Biochemist: Which surface of the target does this nanobody cover? The target is a LysR family transcriptional regulator from Clostridium, possibly just one domain.

Target: MNLNQLYYFKTVAKLEHYGKASEVLNISQPSLSYAISSLEDELGTYLFEKQGRNIVITKYGKVFLKYVEDSLEQLELGKKR

Starting nanobody: QVQLQESGGGLVQAGGSLRLSCAASGNIFSILAMGWYRQAPGKEREFVAGIDDYGTTYYADSVKGRFTISRDNAKNTVYLQMNSLKPEDTAVYYCAVFAWLRGPGGGFRGYWGQGTQVTVSS

Structure prediction before any mutation:
């Protein structure tokens, strides 16, 4: 698990679209896909699922996102001293 | 579940060509991205080429102009045409497929092939 994976996950969760997220992050979609898959492998569960045509965050993904957002906020506060 | 069938590796002289293929089958709803990674002895696995579901291609700098990635969506197959091969291209090549699975809550997963050896002799 690394900070890039957490920022990538947060961005996919916000935009609910891998293509749009990869564009915003300025990385290739295959690289974004690899990062999210690696994070899911470490967590042992899915973070996203399809509902019809839409991509939605899973129940576990919603819980994990809250911790990711809190953790990233704490790191940002630490940078400010 | 998803199965990957890799083929096309082997031994070739420098300057030669090989074509790798990788077919995905199973309970796939849709494939978001496909690609190739490689790992030489004593080195970490590195990105070679990728292609997304819009057909946009991506290449590592070391292979640009020599390798071409393509996909056949009807067959869920990705190809890597490797031209002007160099001894530095010697590695095990792994197919990677990132896909949504069929079924309730169809999850996103990454799948990796068993790897195929490419050896380029000088």
């Amino acid at each position: 698990m690394n900070l890039n994976q957490l920022y990538y996950f947060k961005t996919v969760a916000k935009l609910e679209h891998y293509g749009k997220a990869s564009e915003v992050l300025n990385i290739s979609q295959p690289s974004l896909s690899y990062a999210i898959s690696s994070l899911e492998d470490e967590l042992g569960t899915y973070l996203f699922e399809k509902q019809g045509r839409n991509i939605v965050i899973t129940k576990y993904g919603k819980v994990f996102l809250k911790y990711v957002e809190d953790s990233l906020e704490q790191l940002e506060l630490g940078k400010k001293r | 579940q998803v199965q990957l069938q890799e083929s096309g590796g082997g031994l070739v002289q420098a300057g030669g060509s090989l074509r790798l293929s990788c077919a995905a089958s199973g309970n796939i709803f849709s494939i978001l991205a496909m690609g190739w990674y490689r790992q030489a002895p004593g080195k970490e696995r590195e990105f070679v080429a990728g292609i997304d579901d819009y057909g946009t291609t991506y290449y590592a700098d070391s292979v640009k102009g020599r390798f071409t990635i393509s996909r056949d969506n009807a067959k869920n197959t990705v190809y890597l045409q490797m031209n002007s091969l160099k001894p530095e291209d010697t590695a095990v090549y792994y197919c990677a497929v990132f896909a949504w699975l069929r079924g309730p809550g169809g999850g996103f997963r990454g799948y990796w092939g068993q790897g195929t050896q490419v050896t380029v002799s000088s």

Structural biologist: It covers a helical face, including target Tyr18 and the stretch from Gln29 to Asp41, and the neighboring strand from Phe48 to Lys50. Numbering is sequential along each chain, with no antibody scheme. None of these binders has been made or assayed; structures and outcomes alike are computed.

Biochemist: Each round mutates the incumbent, the best binder so far. What comes of Phe108 to Tyr, in CDR3?

Structural biologist: It is predicted to bind worse than the start. Phe108 rests against target Tyr18, Ser33, Ile36 and Ser37. That site may lack room for an added hydroxyl, though the variant cannot be placed reliably.

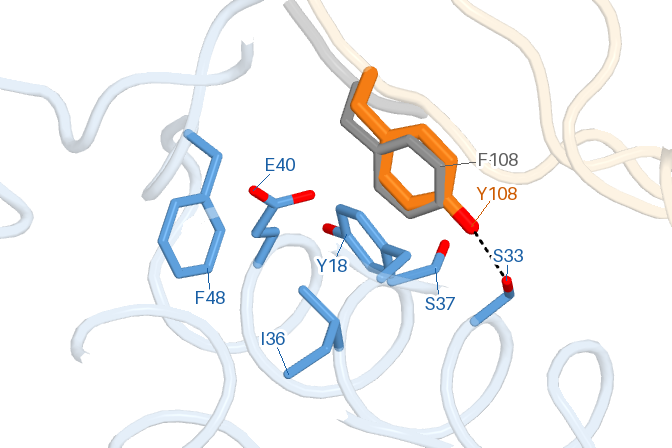
Phe108 to Tyr near target Tyr18, Ser33, Ile36 and Ser37, with the old side chain gray, the new one orange and target residues blue. These views use one predicted model apiece and draw its polar contacts as dashes; the discussion ignores those that don't recur across predictions.

Biochemist: What about Phe29 to Tyr in CDR1, with Gly107 to Pro in CDR3?

Structural biologist: The pair is superior by the score and becomes the incumbent. Either ring at 29 lies against target Lys50. Gly107 only grazes target Tyr46 and Phe48, whereas proline packs against Tyr46, and binder Gly105 gains a backbone hydrogen bond with Lys50. Proline may steady the loop, but this round cannot separate the mutations.

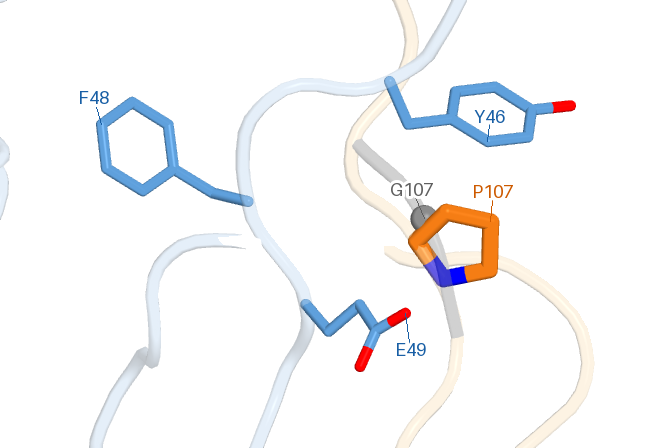
Gly107 to Pro beside target Tyr46, Phe48 and Glu49.

Biochemist: And Pro107 back to Gly, with Phe108 to Leu?

Structural biologist: Predicted binding is worse. Glycine gives up the packing on target Tyr46, and leucine keeps only target Tyr18 of the ring's partners. The loop also loses its backbone hydrogen bonds to target Phe48 and Lys50. Either mutation could contribute.

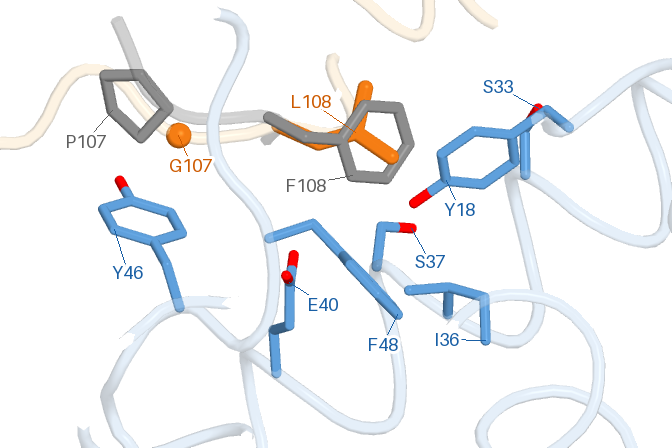
Phe108 to Leu and Pro107 to Gly near target Tyr18, Ile36, Tyr46 and Phe48.

Biochemist: How does Ile51 to Val, in CDR2, fare with Phe108 to Val?

Structural biologist: It is far inferior by the score, with no dependable binding geometry. Ile51 merely brushes target Pro30, so I suspect the loss of the well-packed ring at 108, though neither mutation is isolated.

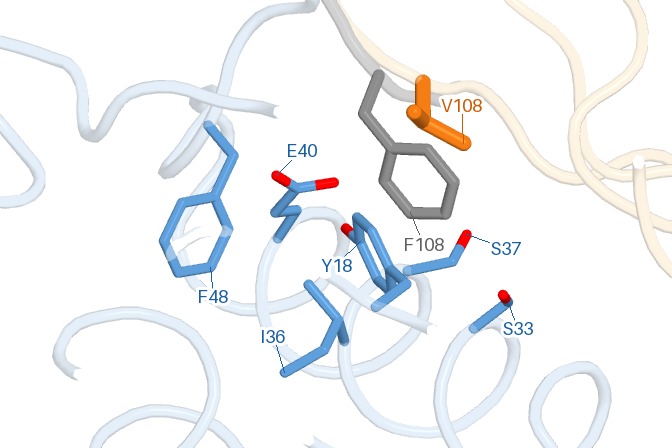
Phe108 to Val among target Tyr18, Ser33, Ile36 and Ser37.

Biochemist: What does Trp100 to Ala do in CDR3?

Structural biologist: That design is predicted to bind far worse. The tryptophan spans target Tyr18, Phe48, Glu49, Lys50 and Ile55, bridging helix and strands. A methyl group presumably leaves that space empty, and no trustworthy pose emerges.

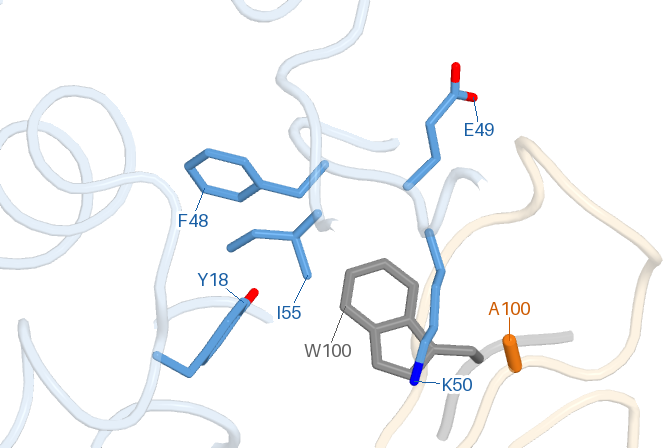
Trp100 to Ala near target Tyr18, Phe48, Lys50 and Ile55.

Biochemist: And Trp100 to Asn?

Structural biologist: Again far inferior by the score, and its placement is uncertain. A small polar amide, like alanine, probably cannot replace the broad indole surface.

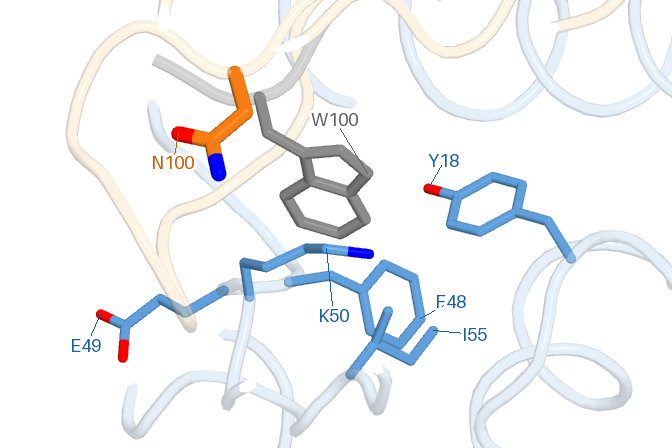
Trp100 to Asn, overlaid on the incumbent's pose, near target Tyr18, Phe48 and Ile55.

Biochemist: What happens with Phe98 to Ile, also in CDR3?

Structural biologist: Modelled binding is much worse. Phe98 lies along the target helix at Ser33, Tyr34 and Ser37. The variant has no reliable pose; since isoleucine is also hydrophobic, the ring's flat shape may be what matters.

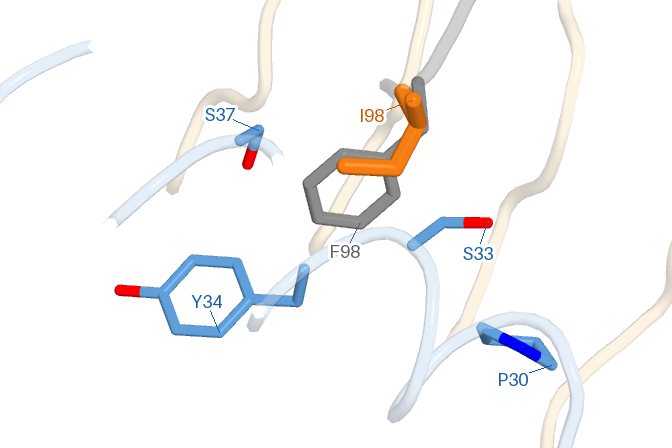
Phe98 to Ile beside target Pro30, Ser33, Tyr34 and Ser37.

Biochemist: How about Leu32 to Tyr in CDR1, plus Tyr58 to Arg in CDR2?

Structural biologist: Together they are far inferior by the score. Leu32 contacts target Tyr18 and Gln29, while Tyr58 covers target Ser28 and Pro30. Crowding at 32 or a lost ring against proline could explain it, but the new complex is too uncertain to say.

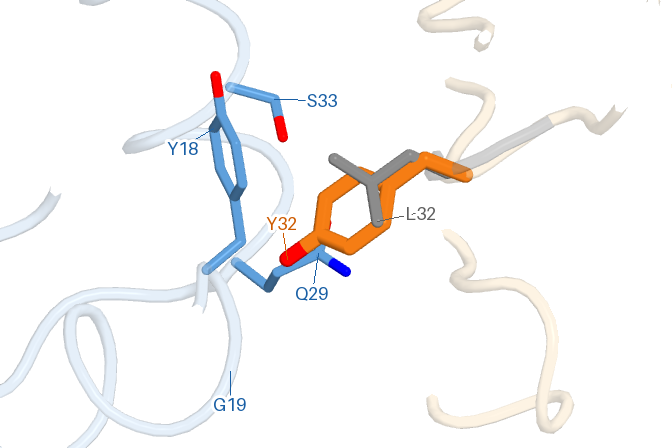
Leu32 to Tyr, overlaid on the incumbent's pose, near target Tyr18 and Gln29.

Biochemist: Back in CDR3, what of Gly106 to Pro?

Structural biologist: It is expected to bind worse. Gly106 shares a backbone hydrogen bond with target Lys50. Proline lacks an amide hydrogen and restricts the backbone, which could upset that pairing, although no credible pose confirms this.

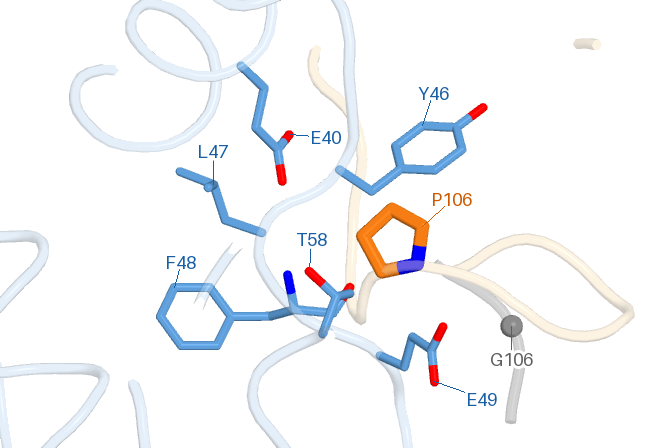
Gly106 to Pro, overlaid on the incumbent's pose, near target Tyr46, Phe48 and Glu49.

Biochemist: And Arg109 to Lys, in the same loop?

Structural biologist: Lysine is predicted to bind better and is carried forward. The incumbent's arginine only packs against target Tyr46; lysine keeps that contact and forms a salt bridge with target Asp41. Arginine makes that bridge in the starting design, so lysine may simply fit the present loop better.

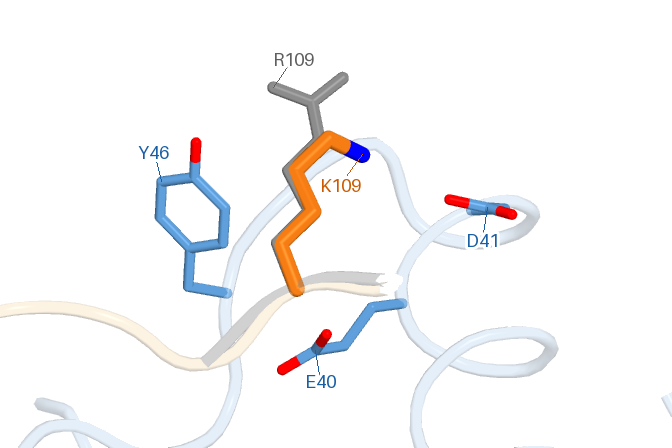
Arg109 to Lys beside target Glu40, Asp41 and Tyr46.

Biochemist: What does Phe108 to Asp give?

Structural biologist: A design far inferior by the score, with no settled placement. The ring that packs against target Tyr18 and Ile36 gives way to a carboxylate, which is probably costly to bury and may be repelled by target Glu40.

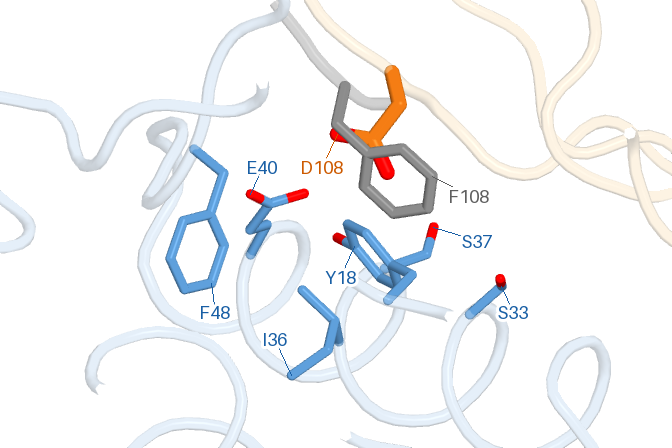
Phe108 to Asp near target Tyr18, Ile36, Glu40 and Phe48.

Biochemist: What about Tyr29 to Arg together with Phe98 to Met?

Structural biologist: They are predicted to bind far worse, and the new contacts are unclear. One ring leaves target Lys50 and another leaves the helix around target Tyr34. The earlier isoleucine result makes position 98 a suspect, without proving it.

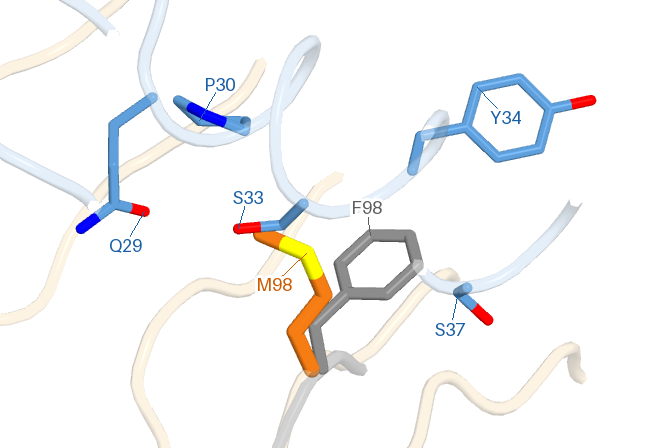
Phe98 to Met, overlaid on the incumbent's pose, near target Ser33, Tyr34 and Ser37.

Biochemist: And Tyr29 back to Phe, alone?

Structural biologist: The reversion is inferior by the score. Tyrosine leans on target Lys50, while phenylalanine here holds no lasting contact. This isolates a benefit from the hydroxyl, although no hydrogen bond appears to explain it.

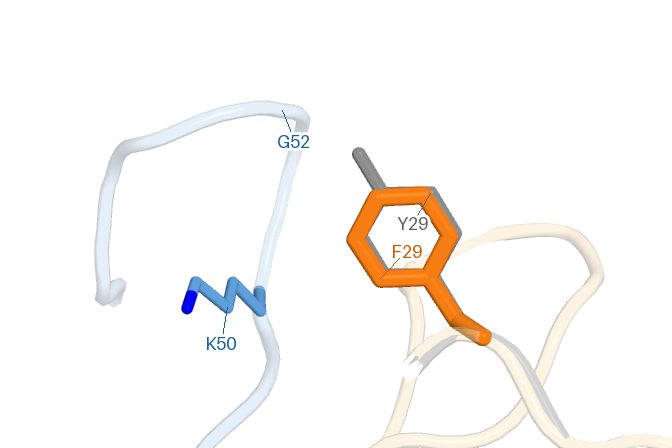
Tyr29 to Phe near target Lys50 and Gly52.

Biochemist: How does Pro107 to Glu fare?

Structural biologist: Computed binding is worse. Glutamate still touches target Tyr46, but binder Phe108 loses its backbone hydrogen bond with target Phe48. That suggests proline helps by shaping the neighboring backbone.

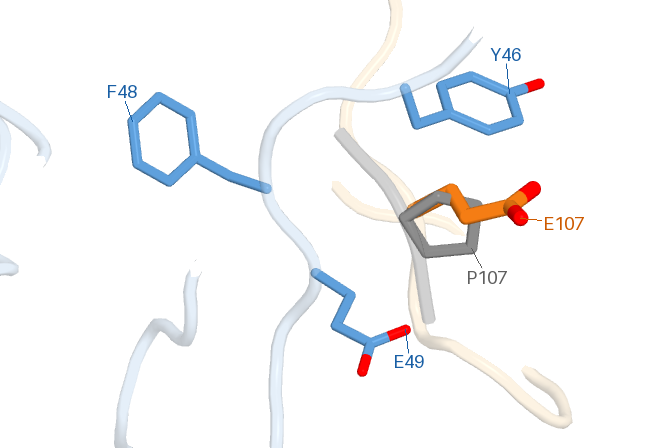
Pro107 to Glu beside target Tyr46, Phe48 and Glu49.

Biochemist: What about Phe98 to Val?

Structural biologist: By the score it is far inferior, and it yields no convincing pose. Short, branched valine probably cannot cover target Ser33, Tyr34 and Ser37 as the ring does, echoing isoleucine.

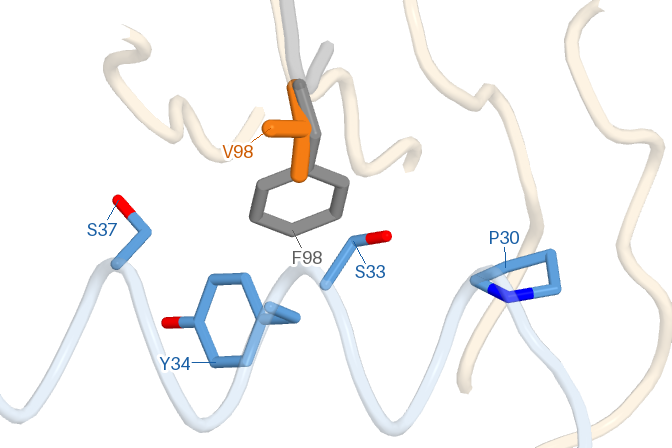
Phe98 to Val beside target Pro30, Ser33, Tyr34 and Ser37.

Biochemist: And Tyr29 to Arg with Tyr54 to Glu, in CDR2?

Structural biologist: The result is about level by the score, so the incumbent stays. Arginine trades packing on target Lys50 for a hydrogen bond to its backbone. Tyr54 only skims target His17, and glutamate finds no steady partner. Arginine thus seems tolerable, which points further toward methionine as the problem in the earlier pair.

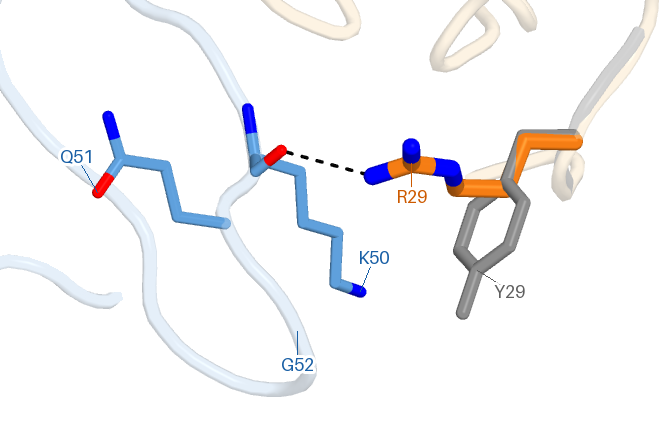
Tyr29 to Arg near target Lys50, Gln51 and Gly52.

Biochemist: What comes of Gly106 to Lys?

Structural biologist: It is predicted to bind better and becomes the incumbent. Lysine keeps the backbone hydrogen bond with target Lys50 and adds packing against that residue. Both are positively charged, so the gain plausibly comes from their hydrocarbon stems, with the charged tips apart.

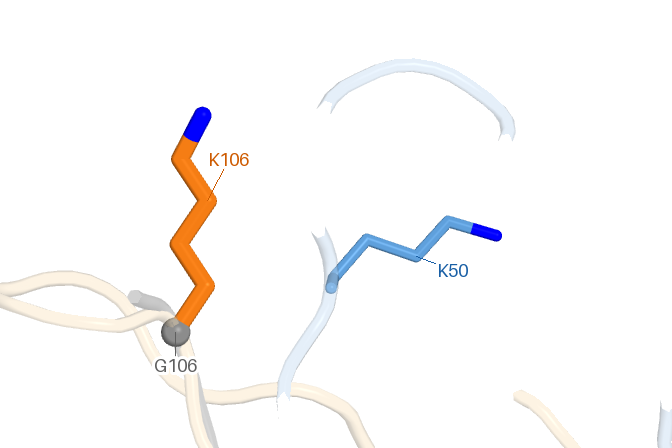
Gly106 to Lys beside target Lys50.

Biochemist: Which design is best overall?

Structural biologist: The one carrying Phe29 to Tyr, Gly106 to Lys, Gly107 to Pro and Arg109 to Lys. It is far superior to the start by the score, and its interface is predicted with moderate confidence.

Final nanobody: QVQLQESGGGLVQAGGSLRLSCAASGNIYSILAMGWYRQAPGKEREFVAGIDDYGTTYYADSVKGRFTISRDNAKNTVYLQMNSLKPEDTAVYYCAVFAWLRGPGKPFKGYWGQGTQVTVSS

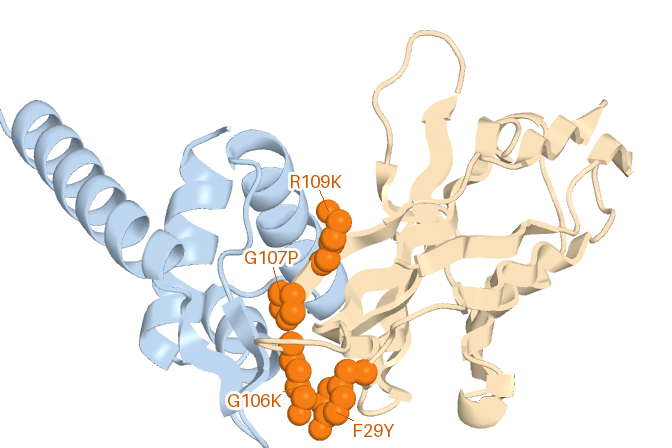
The final complex, with the target pale blue, the binder pale orange and side chains that differ from the start as orange spheres.

Biochemist: So what does this target want from a binder?

Structural biologist: The predictions favor an aromatic core in CDR3: Phe98 against target Tyr34 and its helix, Trp100 between target Tyr18 and the strands, and Phe108 against target Tyr18 and Ile36. Binder Leu32 and Tyr58 cover the area around target Gln29 and Pro30, while framework Tyr37 and Trp112 meet target Tyr34.

Around that core, they favor a loop whose backbone pairs with target Phe48 and Lys50, with lysine at 106 for extra packing, proline at 107 against target Tyr46, and lysine at 109 reaching target Asp41. Binder position 29 prefers tyrosine to phenylalanine and may accept arginine.

They argue against smaller or polar replacements for the three core rings, even an added hydroxyl at 108, and against proline at 106 or glutamate at 107.